User: The target is 50S ribosomal protein L7 from Vagococcus: MTNKDKFLNLLGLATKAGKLISGDETTLKGVRSGKPKLVIVATDASEATIKKFRDKCDYYETPILVTCTKAELSYAIGKSRAIIGVCDNGFSRKMSELMKEE

The starting nanobody is: QLQLQESGPGLVKPSETLSLTCTVSGGSVSSVNFEWGWIRQPPGKGLEWIGHIHYSGSTKYNPSLENRVTISVDTSKNQFSLKLSSVTAADTAVYYCARSVFGSGRLRHRGQGTLVTVSS

Where do they meet?

Expert: Numbering sequentially along each chain, the nanobody's CDR3 loop lies against the target's acidic Asp55, Asp58 and Glu61 and the stretch through Leu65. CDR1 meets target Pro63, and CDR2 meets target Lys100. However plausible, all structures and binding effects here are computed, not measured.

User: Each trial mutates the reference, the best nanobody so far. Any binding penalty from asparagine 33 to arginine plus arginine 99 to phenylalanine?

Expert: Yes, a predicted penalty. In the reference, Asn33 rests on target Pro63 and Arg99 forms a salt bridge with target Glu61. The variant has no reliable pose, and either mutation could be responsible.

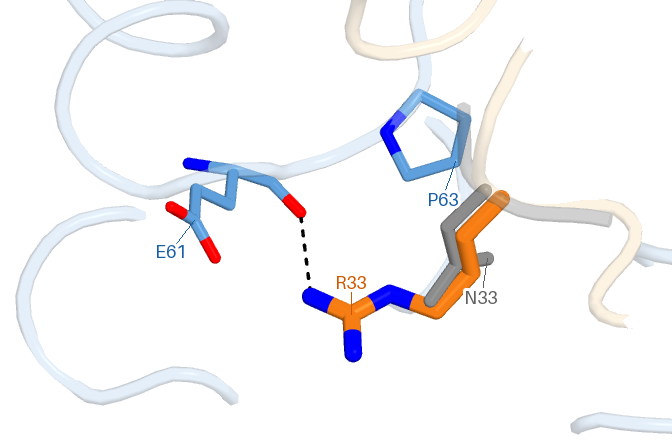
Asparagine 33 to arginine near Glu61 and Pro63, with the old side chain gray, the new orange and target residues blue. In every panel, a dashed line is a polar contact in that particular model; the description keeps to bonds found in a majority of the models.

User: Is valine 101 to lysine a gain or a loss?

Expert: A large predicted loss. Val101 nestles against target Glu61 and Thr62, while the variant cannot be placed confidently. Despite the acids nearby, a long, charged side chain may fit poorly.

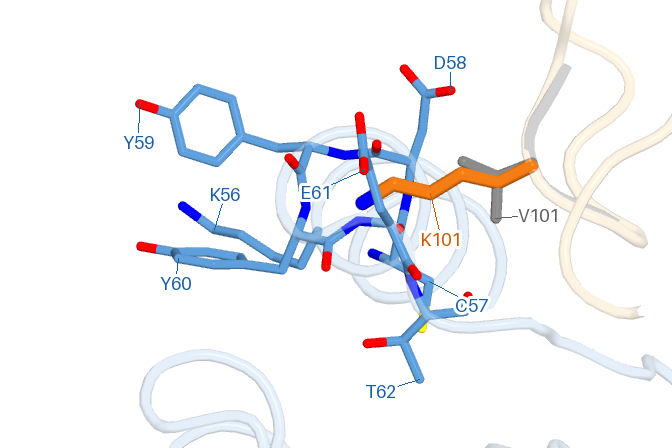
Valine 101 to lysine, overlaid on the reference pose near target Glu61 and Thr62.

User: Does arginine 99 to histidine give better affinity than the reference?

Expert: No, far poorer predicted affinity, with no dependable pose. Histidine, shorter and mostly uncharged, probably cannot replace the salt bridge to target Glu61.

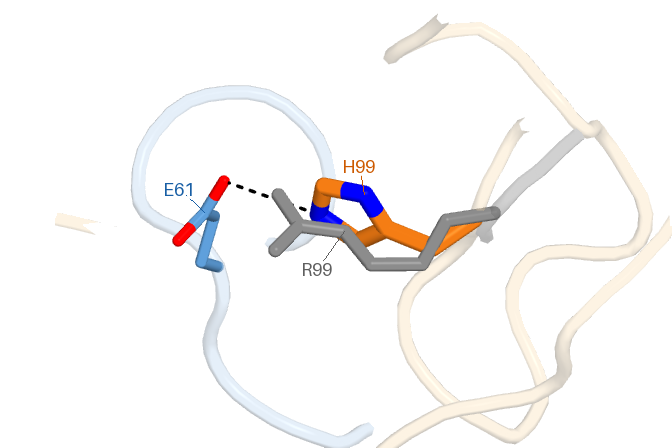
Arginine 99 to histidine beside target Glu61.

User: Give me a call on valine 101 to tyrosine plus arginine 106 to glutamine: keep, cut, or indifferent?

Expert: Cut; modelled binding worsens sharply, and the pose is uncertain. Tyrosine may crowd valine's spot, and glutamine lacks the charge for Arg106's salt bridge with target Asp55, but their effects cannot be separated.

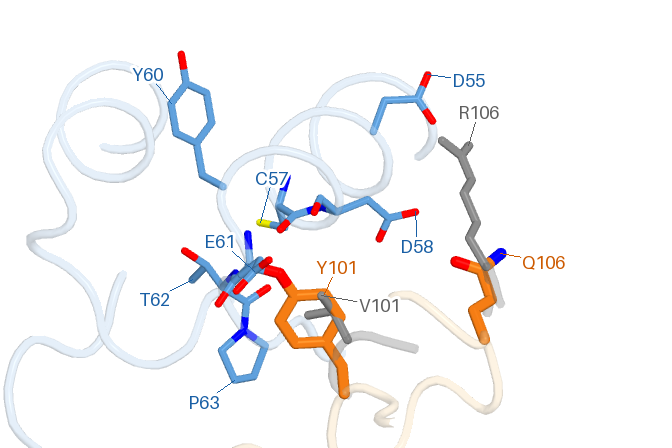
Valine 101 to tyrosine and arginine 106 to glutamine near target Asp55, Asp58 and Glu61.

User: Any penalty from tyrosine 55 to glutamine plus glycine 103 to leucine?

Expert: Yes, a heavy predicted penalty. Tyr55 only grazes target Glu97, as Gly103 does target Arg54 and Ile64. No trustworthy pose emerges, and those faint contacts don't explain why.

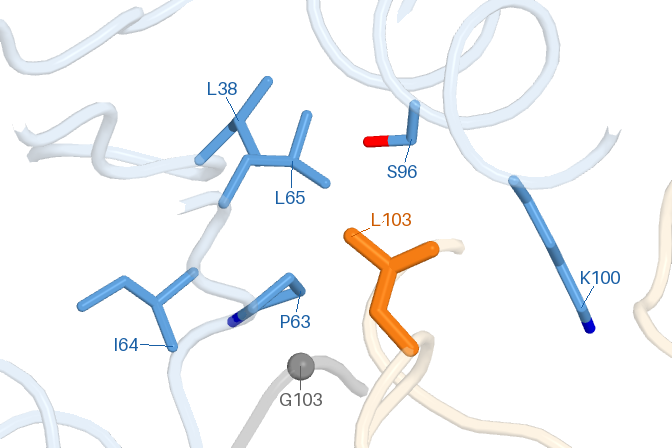
Glycine 103 to leucine near target Ile64 and Leu65.

User: Is valine 32 to tryptophan a gain or a loss?

Expert: A large predicted gain, making this the reference. In CDR1, valine scarcely reaches target Arg93, whereas tryptophan spreads over target Pro63, Asn89, Ser92, Arg93 and Ser96. Its broad ring probably buries helix surface that valine leaves exposed.

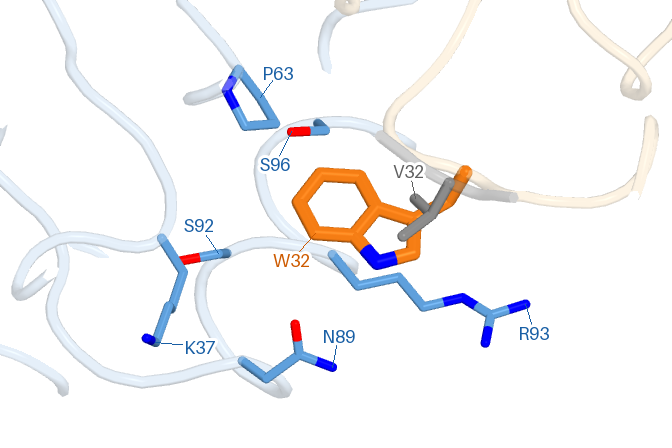
Valine 32 to tryptophan near target Pro63, Ser92 and Arg93.

User: Does tryptophan 32 to serine improve affinity?

Expert: No, computed affinity is poorer. Of the ring's target contacts, serine retains only Arg93, suggesting that size matters here. Binder Tyr55 gains a hydrogen bond to target Glu97, but binder Glu35 loses its salt bridge to target Lys100.

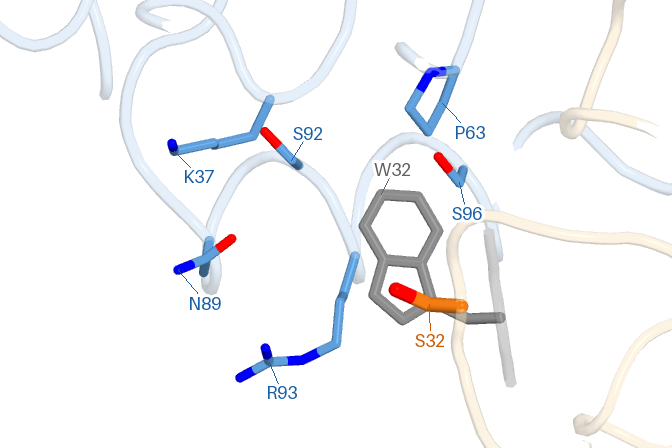
Tryptophan 32 to serine near target Pro63 and Arg93.

User: Your call on serine 58 to threonine plus histidine 109 to lysine?

Expert: Indifferent; predicted binding is about flat, so the reference stays. Binder Thr58 and Ser56 gain hydrogen bonds to target Lys100, perhaps offset by losing its salt bridge with binder Glu35. Either residue at 109 only brushes target Glu61.

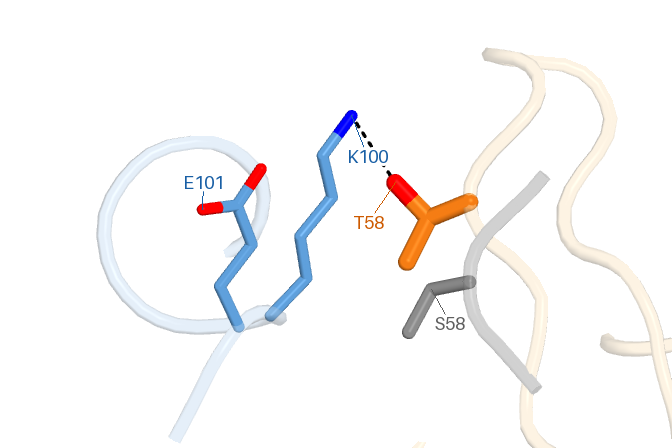
Serine 58 to threonine beside target Lys100 and Glu101.

User: Any penalty from asparagine 33 to tyrosine plus tyrosine 55 to arginine?

Expert: Yes, a modelled penalty. Position 33 still touches target Pro63. Arg55 pairs with target Glu97, but replaces a hydrogen bond to target Arg93 with a close like charge. Repulsion may contribute, though neither mutation is isolated.

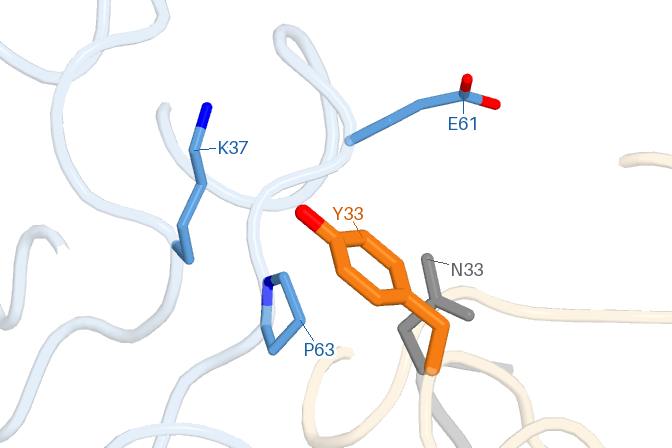
Asparagine 33 to tyrosine near target Lys37 and Pro63.

User: Is asparagine 33 to tryptophan alone a gain or a loss?

Expert: A predicted loss. Tryptophan keeps the contact with target Pro63 and adds target Lys37, so the contacts don't explain it. Bulk may be unwelcome here.

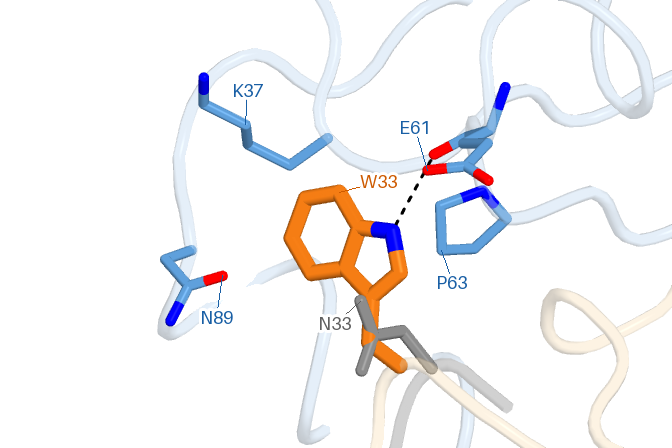
Asparagine 33 to tryptophan near target Lys37 and Pro63.

User: Does histidine 54 to tyrosine plus arginine 106 to isoleucine improve affinity?

Expert: Yes, far better predicted affinity, and both join the reference. Position 54 stays against target Lys100. Ile106 still leans on target Asp58, giving up salt bridges to it and target Asp55 but removing a positive charge near target Lys51. Binder His52 and Tyr55 gain hydrogen bonds to target Lys100 and Glu97, respectively. Less repulsion may help, but neither mutation can take sole credit.

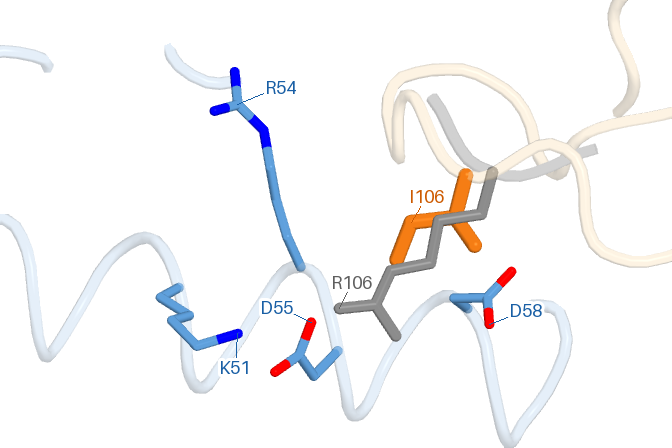
Arginine 106 to isoleucine near target Lys51, Asp55 and Asp58.

User: Keep or cut tyrosine 55 to aspartate plus phenylalanine 102 to tryptophan?

Expert: Cut; expected binding worsens greatly. Asp55 forms a salt bridge with target Arg93 in place of tyrosine's hydrogen bonds to it and target Glu97. Trp102 keeps phenylalanine's contacts, yet target Lys100 loses its links to binder Glu35 and His52. Either mutation might disturb that polar network.

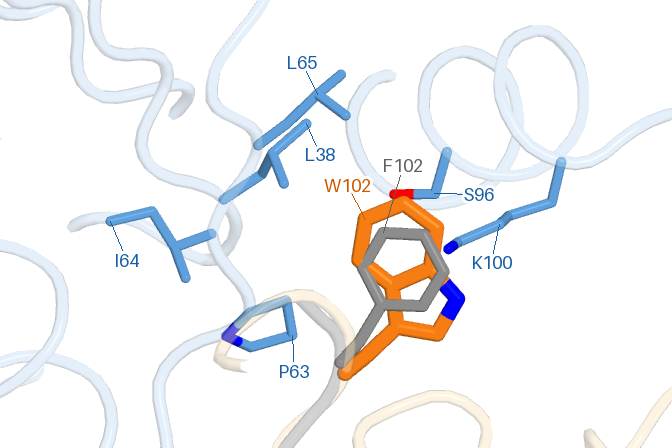
Phenylalanine 102 to tryptophan near target Pro63, Leu65 and Lys100.

User: Any penalty from tryptophan 32 to glycine?

Expert: Yes, a computed penalty. Packing across target Pro63, Ser92, Arg93 and Ser96 shrinks to a faint touch on Arg93, which also loses its hydrogen bond with binder Tyr55. Again, the ring's coverage seems valuable.

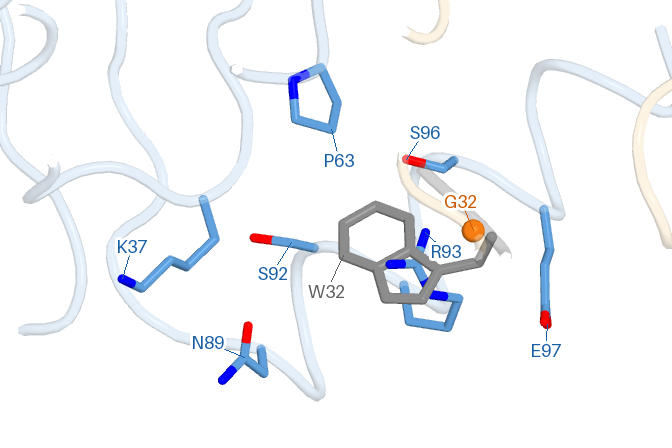
Tryptophan 32 to glycine near target Pro63 and Arg93.

User: Is arginine 99 to leucine plus valine 101 to aspartate a gain or a loss?

Expert: A large predicted loss, without a credible pose. Leucine cannot form the salt bridge to target Glu61, and aspartate brings negative charge where valine touches target Asp58 and Glu61. Both plausibly hurt.

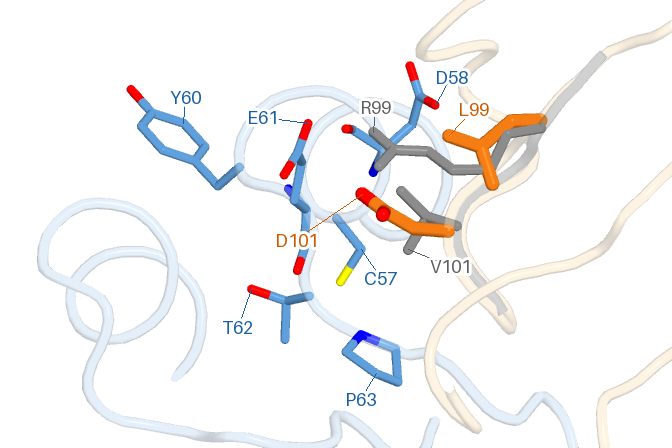
Arginine 99 to leucine and valine 101 to aspartate, overlaid on the reference pose near target Asp58 and Glu61.

User: Does tyrosine 54 to lysine plus serine 104 to lysine improve affinity?

Expert: No, modelled affinity is far poorer, and placement is unreliable. Tyr54 lies against target Lys100, which might repel lysine, while Ser104 sits against target Asp58, where room may be short. Either could be the cause.

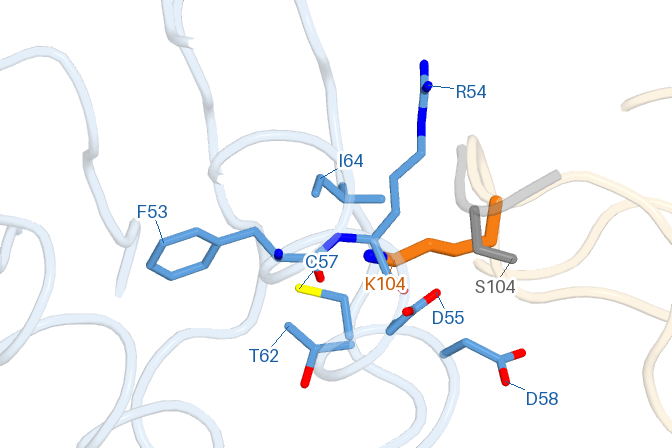
Serine 104 to lysine, overlaid on the reference pose near target Arg54 and Asp58.

User: Your call on glycine 103 to leucine alone?

Expert: Cut; predicted binding worsens. Unlike glycine, leucine reaches target Leu65 and Lys100, but Lys100 parts from binder His52 and Tyr54, and target Arg93 loses its bond to binder Tyr55. New contacts elsewhere apparently fail to compensate.

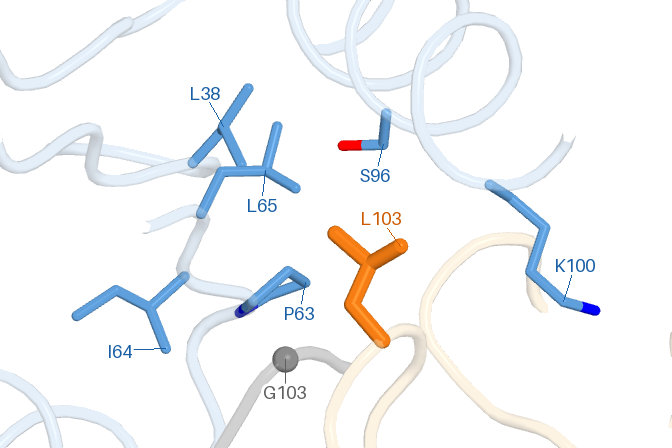
Glycine 103 to leucine near target Leu65 and Lys100.

User: Any penalty from phenylalanine 102 to leucine plus histidine 109 to lysine?

Expert: None; it's a predicted bonus, and both join the reference. Leu102 lets go of target Leu65 and Ser96 but keeps target Pro63, Lys100 and the backbone hydrogen bond with Ile64. Lys109 hardly reaches target Glu61. Hydrogen bonds form from binder Ser56 to target Lys100 and binder Gly103 to target Arg54, while those from binder His52 to target Lys100 and binder Tyr55 to target Arg93 disappear. The loop may settle better, though neither mutation is tested alone.

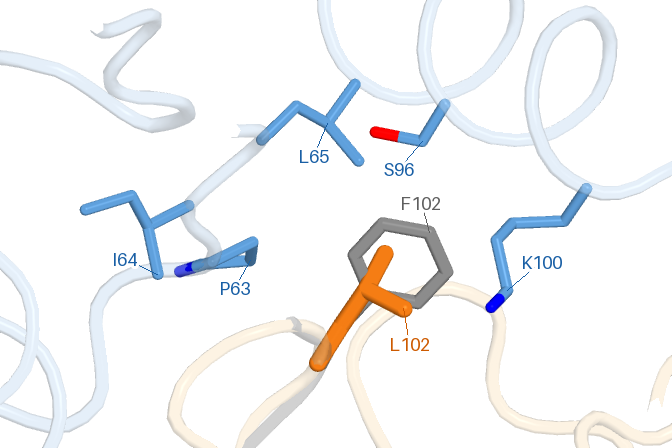
Phenylalanine 102 to leucine near target Pro63, Ile64 and Lys100.

User: Which design is best overall?

Expert: That latest reference, predicted to bind far better than the start, carries Trp32, Tyr54, Leu102, Ile106 and Lys109: QLQLQESGPGLVKPSETLSLTCTVSGGSVSSWNFEWGWIRQPPGKGLEWIGHIYYSGSTKYNPSLENRVTISVDTSKNQFSLKLSSVTAADTAVYYCARSVLGSGILRKRGQGTLVTVSS

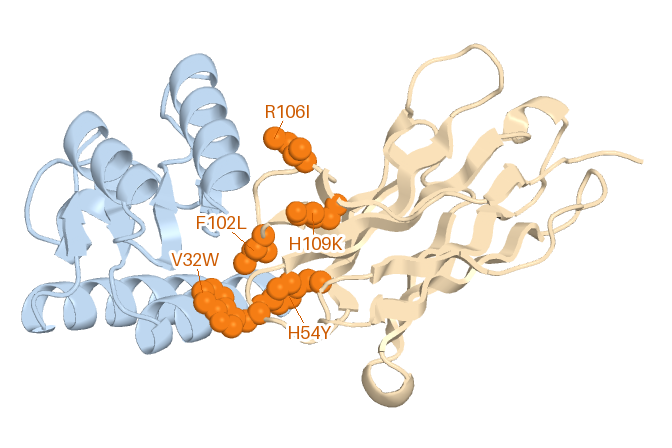
The final complex, target pale blue and binder pale orange, with mutated side chains as orange spheres.

User: What does this target want from a binder?

Expert: The predictions favor a broad aromatic at binder position 32, covering target Pro63 and the helix around Arg93. Against target Asp58 and Glu61, they favor salt bridges from binder Arg108 and Arg99, alongside compact, uncharged Val101. Around target Lys100 and Glu97, they favor the binder's acidic Glu35, aromatic Tyr54, and hydrogen-bonding Tyr55 and Ser56. Moderate hydrophobic side chains suit binder positions 102 and 106, though that evidence, like Tyr54's, comes from paired mutations.

In the binder, the predictions argue against shrinking 32, enlarging 33 or 103, removing the charge at 99, or putting charge or bulk at 101.